Substitutions in a nanobody designed against ribonuclease P protein component 1

The surface this nanobody covers is a stretch of beta strands and adjoining loops on ribonuclease P protein component 1, from an archaeon of the TACK group. Isoleucine, valine and methionine side chains make much of it hydrophobic, with charged residues and exposed backbone groups among them. All structures here come from modelling, and each effect on binding is predicted from a modelled interface, not measured.

Target sequence: MIKTFVSTIGSRMKIIWSPNKSQIGIEGVIIDDTKNTLVIMDDKGAIYRIGKKGCLFEIKIGNKILKVSGDDLLGDYVRRLEKI

Starting nanobody: DVQLVESGGGVVQPGGSLRLSCVASGYTFSELVMGWYRQAPGKEREKVAHIFKDDITMYADSAKGRFTISRDESKNTVYLQMNSLRPEDTAAYYCRAFNIKEFEEYWGQGTLVTVSS

Co-folded model of the target and the binder:
């Protein structure tokens, strides 16, 4: 598990793959991280609720861009801590 | 039901400053993502700044370094401090609130900012 993904809020992300093909390419800042979803806001202020399961994301942490499976992000911040 | 009331607009010279305020009522303020948008004559409404949990902020490129969004939860108020104002900042400025739980947005009626010599 990548240590830096315990809190994703405030990180920039892009949807690389999704079971919902209309979501592919959506990019923005994570504004909420729930059990099954991420909520992101794009540069124009549009807000999307994105299901985590089955997705592949790019998430920028500091200067690094990391590919992260949505399945590995299931559960909120506290529940992900409990899995370590 | 959320009501948003903006204030603080007016006429200012280039290089001047204004502070916009937006008072929110009707919901727990800490549960809202708050922001400022603007619309100049003949242009589309554009994002200026947002503030959300833990005072994390987002700024449009045009606002970075000149504008600061902040909030005072005790007054249910979000602010936009605008410094080094330019004629191209002339617009109606709108407060936006977004309730993540309900997935609903709310808008104020706007406050006019005019920057001219």
């Amino acid at each position: 598990m990548i240590k830096t993904f315990v809190s994703t809020i405030g990180s920039r992300m892009k949807i690389i793959w999704s079971p919902n093909k209309s979501q592919i390419g959506i990019e923005g800042v994570i504004i909420d991280d729930t059990k099954n979803t991420l909520v992101i806001m794009d540069d124009k202020g549009a807000i999307y609720r994105i299901g985590k399961k089955g997705c592949l994301f790019e998430i920028k942490i500091g200067n690094k861009i990391l590919k992260v499976s949505g399945d590995d992000l299931l559960g909120d911040y506290v529940r992900r801590l409990e899995k370590i | 039901d959320v009501q948003l009331v903006e204030s603080g607009g007016g006429v200012v010279q280039p290089g001047g400053s204004l502070r916009l305020s937006c008072v929110a009522s009707g919901y727990t303020f800490s549960e809202l993502v708050m922001g400022w948008y603007r619309q100049a004559p003949g242009k589309e409404r554009e994002k200026v700044a947002h503030i959300f949990k833990d005072d994390i902020t987002m700024y449009a490129d045009s606002a970075k370094g000149r504008f600061t969004i902040s909030r005072d939860e005790s007054k249910n108020t979000v602010y936009l401090q605008m410094n080094s104002l330019r004629p191209e900042d002339t617009a109606a400025y709108y407060c936006r609130a977004f309730n993540i739980k309900e997935f609903e947005e709310y808008w104020g009626q706007g406050t006019l900012v005019t920057v001219s010599s």

The nanobody uses two of its binding loops. CDR2 lies against the target's Ile9, Gly10, Val29, Ile31 and Met41, while CDR3 meets Ile31, Asp32 and the strand from Gly45 to Arg49. From the framework, the binder's Lys47 (distinct from the target's Ile47) hydrogen bonds to the target backbone at Asp42 and Asp43 and rests against Asp43 and Lys44. Each mutant is made from and compared with the current lead, the best design so far, which at first is the starting nanobody.

The first mutant, F103Q, replaces a CDR3 phenylalanine that lies across the target's Ile47, Tyr48 and Arg49. Computed binding goes down sharply. The model cannot place this mutant with confidence, so there are no new contacts to read. A flexible, polar glutamine is probably a poor substitute for a broad nonpolar ring.

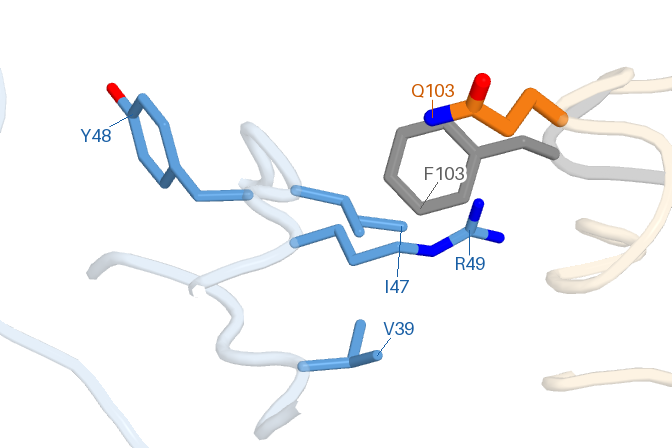
F103Q is shown with the old side chain in gray, the new one in orange, and the target's Val39, Ile47, Tyr48 and Arg49 in blue. Here and below, any dashes link polar atoms that lie close in one sampled model; the discussion ignores those that don't recur across predictions.

F103Y adds a hydroxyl to that same ring over the target's Ile47, Tyr48 and Arg49. It is predicted to weaken binding greatly. Tyrosine gains a hydrogen bond to the Ile47 backbone but leaves Tyr48, and the binder's Lys47 and Lys53 also lose contacts. Satisfying the hydroxyl may pull the ring out of position, so a new hydrogen bond need not be a net gain.

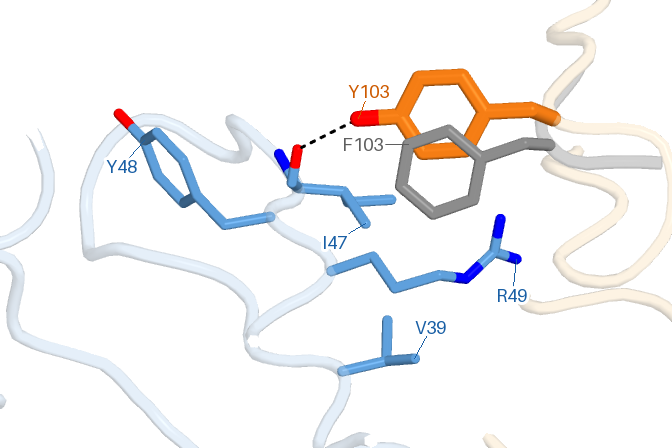
F103Y is shown beside the target's Val39, Ile47, Tyr48 and Arg49.

With F103V, the ring spanning the target's Ile47 to Arg49 becomes a small, branched side chain. This is expected to hurt badly, and no reliable bound arrangement emerges. Valine is hydrophobic, but presumably too short to cover the same stretch of strand.

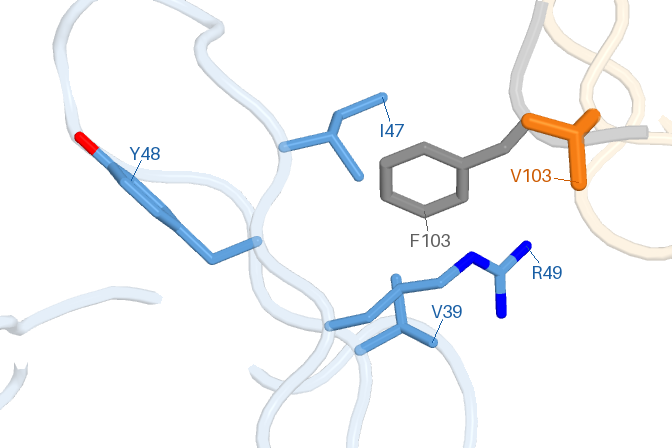
The target's Val39, Ile47, Tyr48 and Arg49 are drawn around F103V.

Elsewhere in CDR3, F98M changes a phenylalanine that rests on the target's Ile47. The substitution is computed to be strongly unfavorable. Methionine still reaches Ile47, but among other losses, the binder's Ile100 leaves target Ile31 and its Phe103 leaves target Tyr48. This suggests that Phe98 also helps hold its loop neighbors in place.

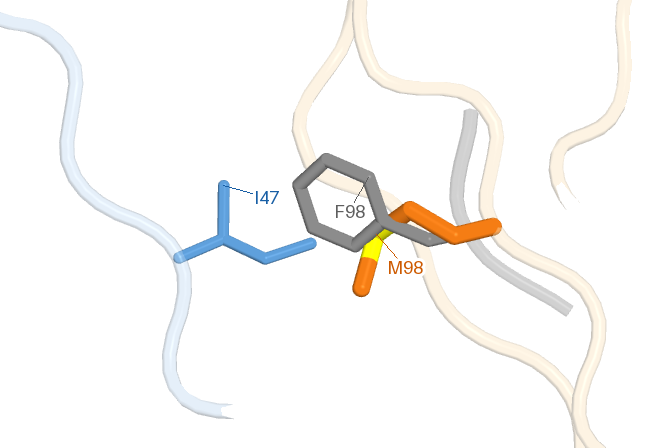
F98M appears with the target's Ile47.

In CDR2, I56S puts serine in place of an isoleucine that covers the target's Ile9 and Gly10. Predicted binding falls steeply. Serine makes no lasting contact, and the binder's Lys53 comes away from Ile9 too. The likely cause is the loss of nonpolar bulk, which leaves this hydrophobic spot uncovered.

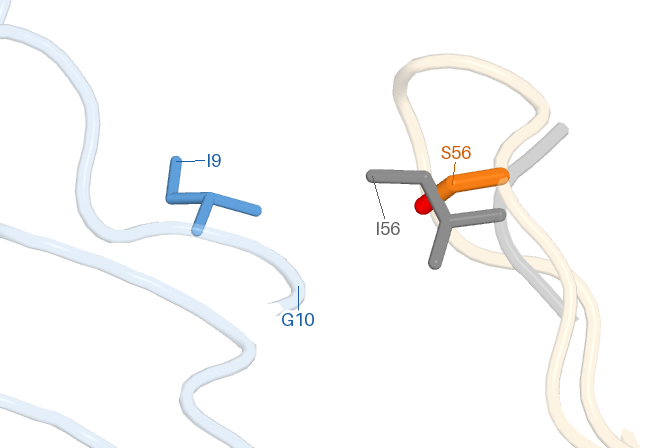
I56S is drawn with the target's Ile9 and Gly10.

I100E alters a CDR3 isoleucine that touches the target's Ile31 and Asp32 and hydrogen bonds through its own backbone to Arg49. The change is expected to hurt a great deal. The backbone bond survives, but glutamate gives up Ile31 and brings its negative charge close to Asp32. Repulsion probably compounds the loss of hydrophobic contact.

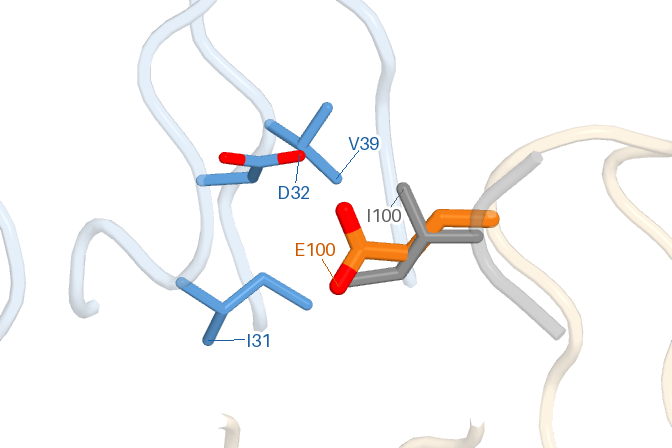
I100E is shown near the target's Ile31, Asp32 and Val39.

F98H exchanges the phenyl ring on the target's Ile47 for a smaller, more polar ring. Computed binding drops far below that of the current lead. The mutant has no dependable placement on the target, so any explanation is tentative, but a flat ring seems insufficient without phenylalanine's size and nonpolar character.

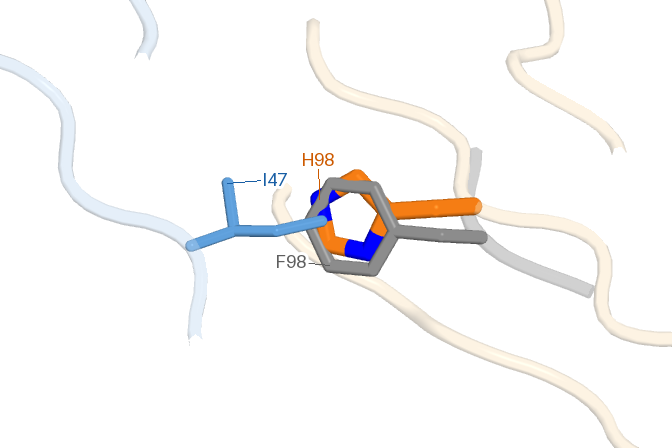
This close-up shows F98H and the target's Ile47.

R96L removes a CDR3 arginine that hydrogen bonds to the backbone of the target's Gly45. It is predicted to weaken binding severely, and the model settles on no convincing complex. A leucine side chain cannot donate a hydrogen bond, so the loop may have lost an anchor.

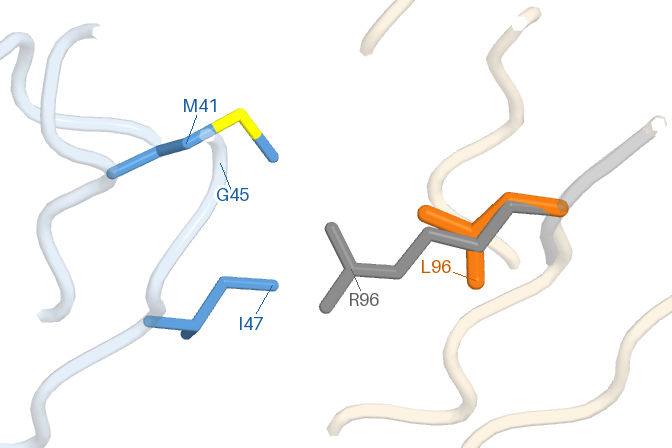
R96L, laid onto the earlier design's pose, is shown with the target's Met41, Gly45 and Ile47.

K53T shortens a CDR2 lysine that leans on the target's Ile9. Computed binding goes down. Threonine has no consistent contact with the target, while the binder's Met58 parts from target Met41 and its Lys47 from target Lys44. Lysine's long carbon chain can serve as a hydrophobic surface, and threonine probably lacks the reach.

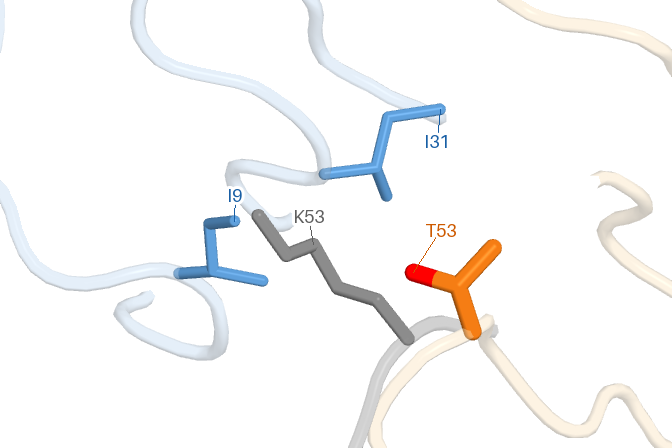
K53T appears beside the target's Ile9 and Ile31.

R96D reverses the charge of the arginine bonded to the target's Gly45 backbone. The result is computed to be highly unfavorable, with no trustworthy bound structure. Like leucine, aspartate cannot donate to a backbone carbonyl, and the two results together point to a need for arginine's length and donor groups.

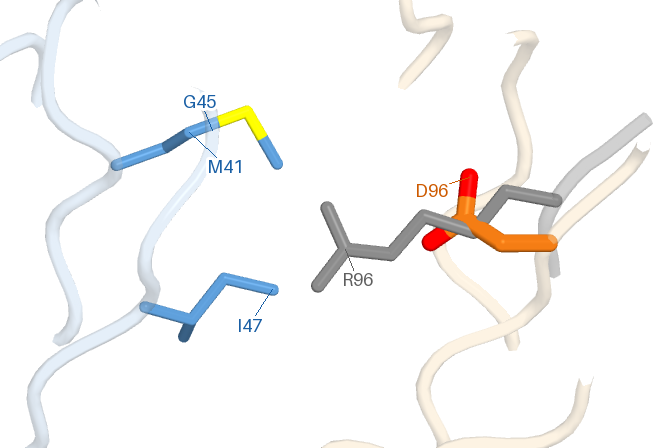
R96D is shown with the target's Met41, Gly45 and Ile47.

F52M replaces a CDR2 phenylalanine that sits against the target's Ile31. Predicted binding is essentially unchanged, and the current lead stays. Methionine keeps the Ile31 contact, although the binder's Lys47 and Ile56 lose some of theirs. A flexible nonpolar chain apparently serves about as well as a ring here.

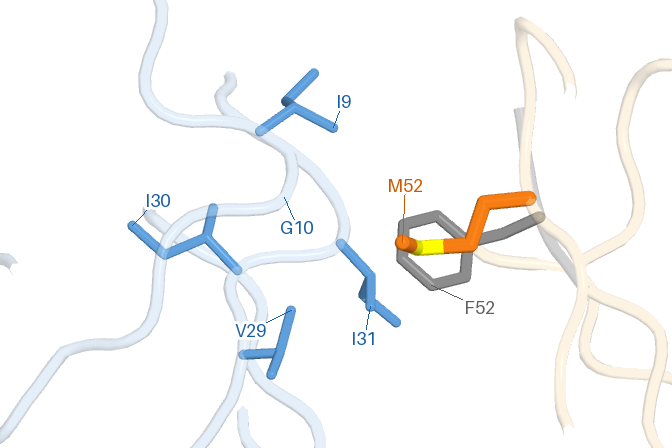
F52M is drawn among the target's Ile9, Gly10, Val29, Ile30 and Ile31.

I100M puts a longer, unbranched side chain where isoleucine meets the target's Ile31 and Asp32. This is expected to hurt. Methionine retains those contacts and the backbone bond to target Arg49, and even reaches target Val39, but the binder's Lys47 loses its hold on Asp43 and Lys44. Fitting the longer chain may shift the nanobody at a cost to the framework contacts.

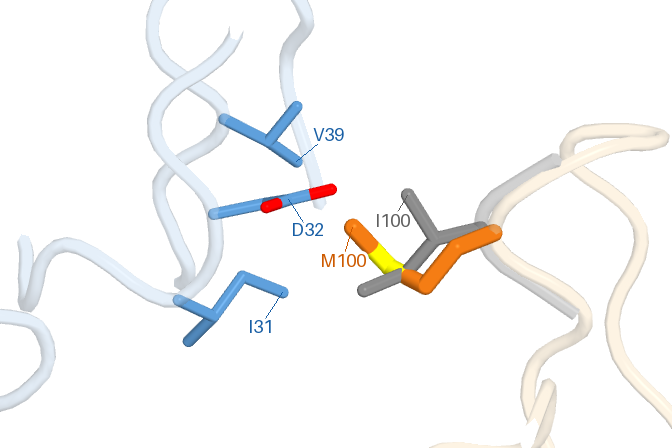
The target's Ile31, Asp32 and Val39 are shown with I100M.

F98I trades the ring on the target's Ile47 for a branched aliphatic group. It is predicted to weaken binding, though less than methionine or histidine at this position. Isoleucine still touches Ile47, and the only loss is between the binder's Lys47 and target Lys44. A compact hydrophobic group seems to do part of phenylalanine's job.

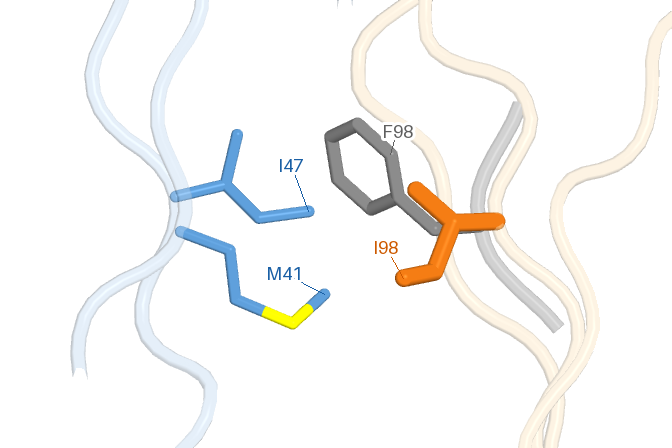
F98I is shown next to the target's Met41 and Ile47.

F103E introduces a negative charge in place of the ring on the target's Ile47, Tyr48 and Arg49. Computed binding declines. Glutamate gives up the ring's packing but forms a salt bridge with Arg49, and the binder's Ile100 gains contact with target Val39. The charge pair may repay part of the loss, which would explain a milder result than with glutamine.

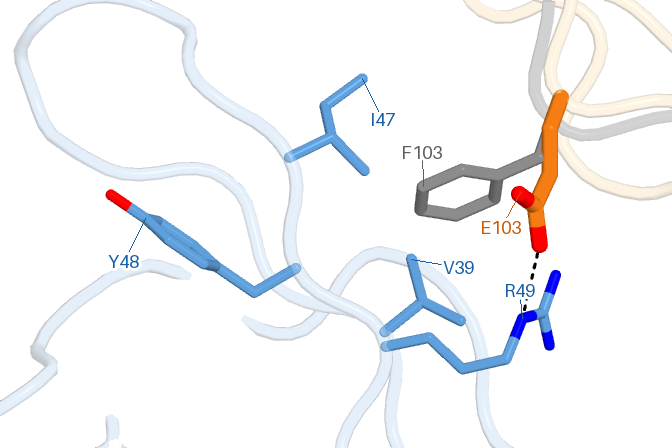
F103E appears with the target's Val39, Ile47, Tyr48 and Arg49.

H50F swaps a CDR2 histidine that touches the target's Met41 for a larger, nonpolar ring. The substitution is computed to be unfavorable. Phenylalanine stays on Met41 and the binder's Phe52 gains target Gly10, but its Lys47 loses both the hydrogen bond to the target's Asp43 backbone and the contact with Lys44. Those same losses accompany F52M with no net predicted cost, so the contacts do not clearly explain this result.

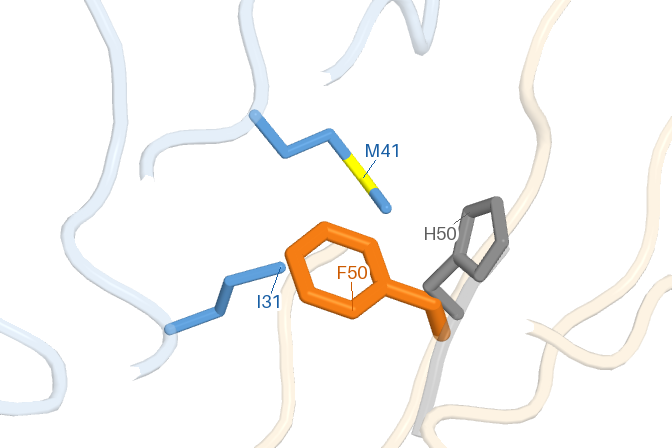
H50F is shown with the target's Ile31 and Met41.

D54Y changes a CDR2 aspartate that has no stable contact with the target. The substitution is predicted to strengthen binding, and this mutant becomes the current lead. Tyrosine settles against the target's Ile9 and Tyr77, probably burying nonpolar surface that aspartate leaves unused. The binder's Lys47 again loses target Lys44, so that loss alone is unlikely to explain the earlier setbacks.

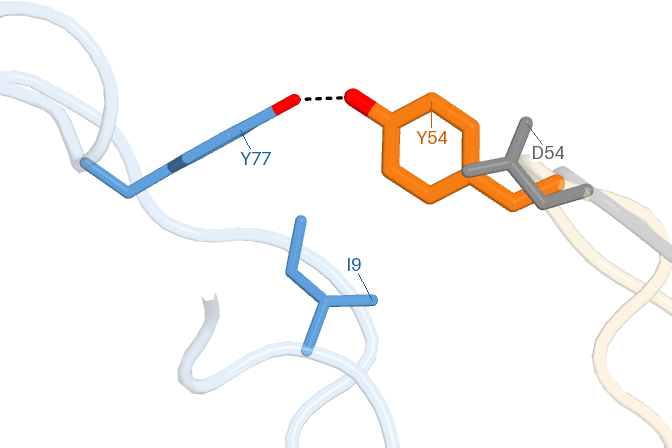
D54Y is shown with the target's Ile9 and Tyr77.

With Tyr54 carried forward, F52M is tried again, on a phenylalanine that now touches the target's Ile9 as well as Ile31. The effect is computed to be roughly neutral, and Phe52 is retained. Methionine holds both contacts, while the binder's Ile56 slips off target Gly10. Either side chain appears to supply enough nonpolar surface.

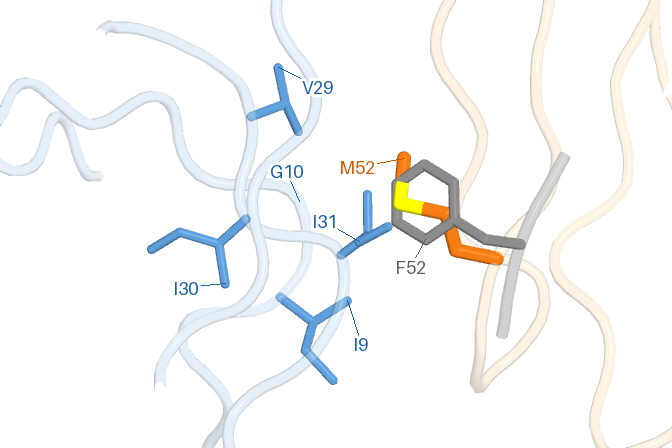
F52M is shown beside the target's Ile9, Gly10, Val29, Ile30 and Ile31.

F103Y is also repeated on the Tyr54 design, where Phe103 still spans the target's Ile47, Tyr48 and Arg49. Computed binding goes down, leaving the current lead in place. Tyrosine again touches Ile47 and hydrogen bonds to its backbone, but now loses both Tyr48 and Arg49. As before, the polar bond seems to come at the expense of broader packing.

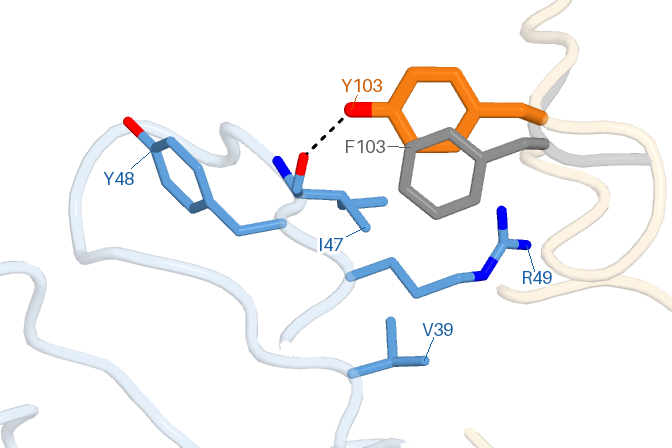
This view shows F103Y with the target's Val39, Ile47, Tyr48 and Arg49.

F103W puts a double ring in place of the single one on the target's Ile47, Tyr48 and Arg49. It is expected to help, and the mutant becomes the current lead. Tryptophan preserves all of those contacts and extends to target Val39. Its wider face probably covers more of the hydrophobic patch while staying seated on the strand.

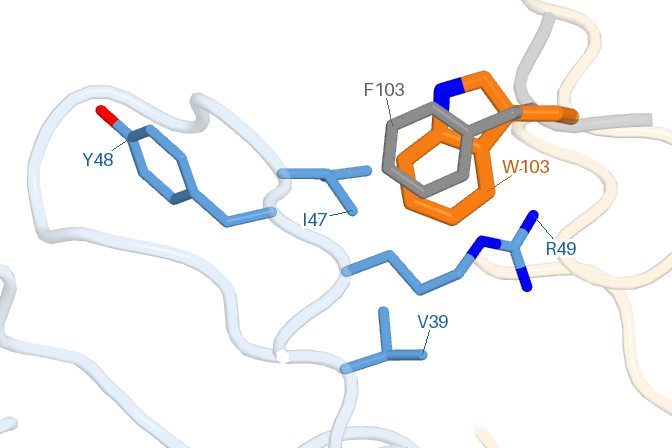
F103W is drawn with the target's Val39, Ile47, Tyr48 and Arg49.

The best design overall carries D54Y and F103W. It is predicted to bind better than the starting nanobody, with moderate confidence in the modelled interface.

Final nanobody: DVQLVESGGGVVQPGGSLRLSCVASGYTFSELVMGWYRQAPGKEREKVAHIFKYDITMYADSAKGRFTISRDESKNTVYLQMNSLRPEDTAAYYCRAFNIKEWEEYWGQGTLVTVSS

In this complex, the binder's Tyr54 lies against the target's Val6 and Ile9, so Ile9 looks like a steadier partner for it than Tyr77. The binder's Lys53 forms a salt bridge with target Asp32, and its Ile100 reaches target Val39 but no longer shows the backbone bond to Arg49.

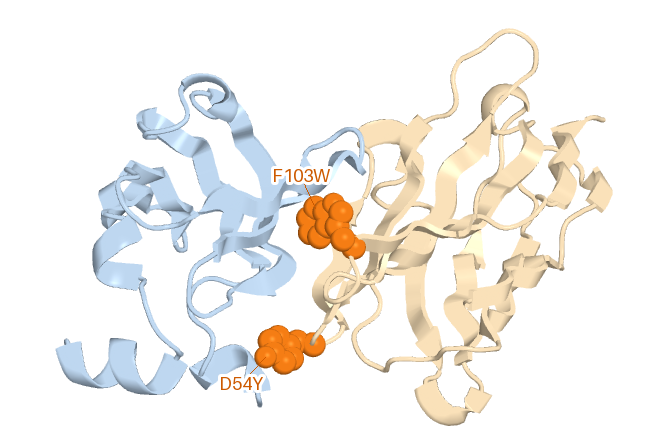
The whole final complex is shown with the target in pale blue, the binder in pale orange, and the side chains changed by D54Y and F103W as orange spheres.

Against this target, the predictions favor broad nonpolar coverage by both loops. In CDR3, they prefer tryptophan at position 103, spanning the target's Val39 and Ile47 to Arg49, along with phenylalanine at 98, isoleucine at 100, and arginine at 96 to reach the target's Gly45 backbone. In CDR2, they favor surrounding the target's Ile9 with tyrosine at 54, isoleucine at 56 and a long lysine at 53. Position 52 accepts phenylalanine or methionine, while position 50 does better with histidine than with phenylalanine.

The predictions disfavor small or polar replacements for the binder's hydrophobic contacts, a hydroxyl on the ring at 103, a negative charge beside the target's Asp32, and removal of the binder's Arg96. New hydrogen bonds and salt bridges at 103 do not make up for lost packing. The computed gains come from large aromatic side chains that add contact while keeping the existing hydrophobic packing.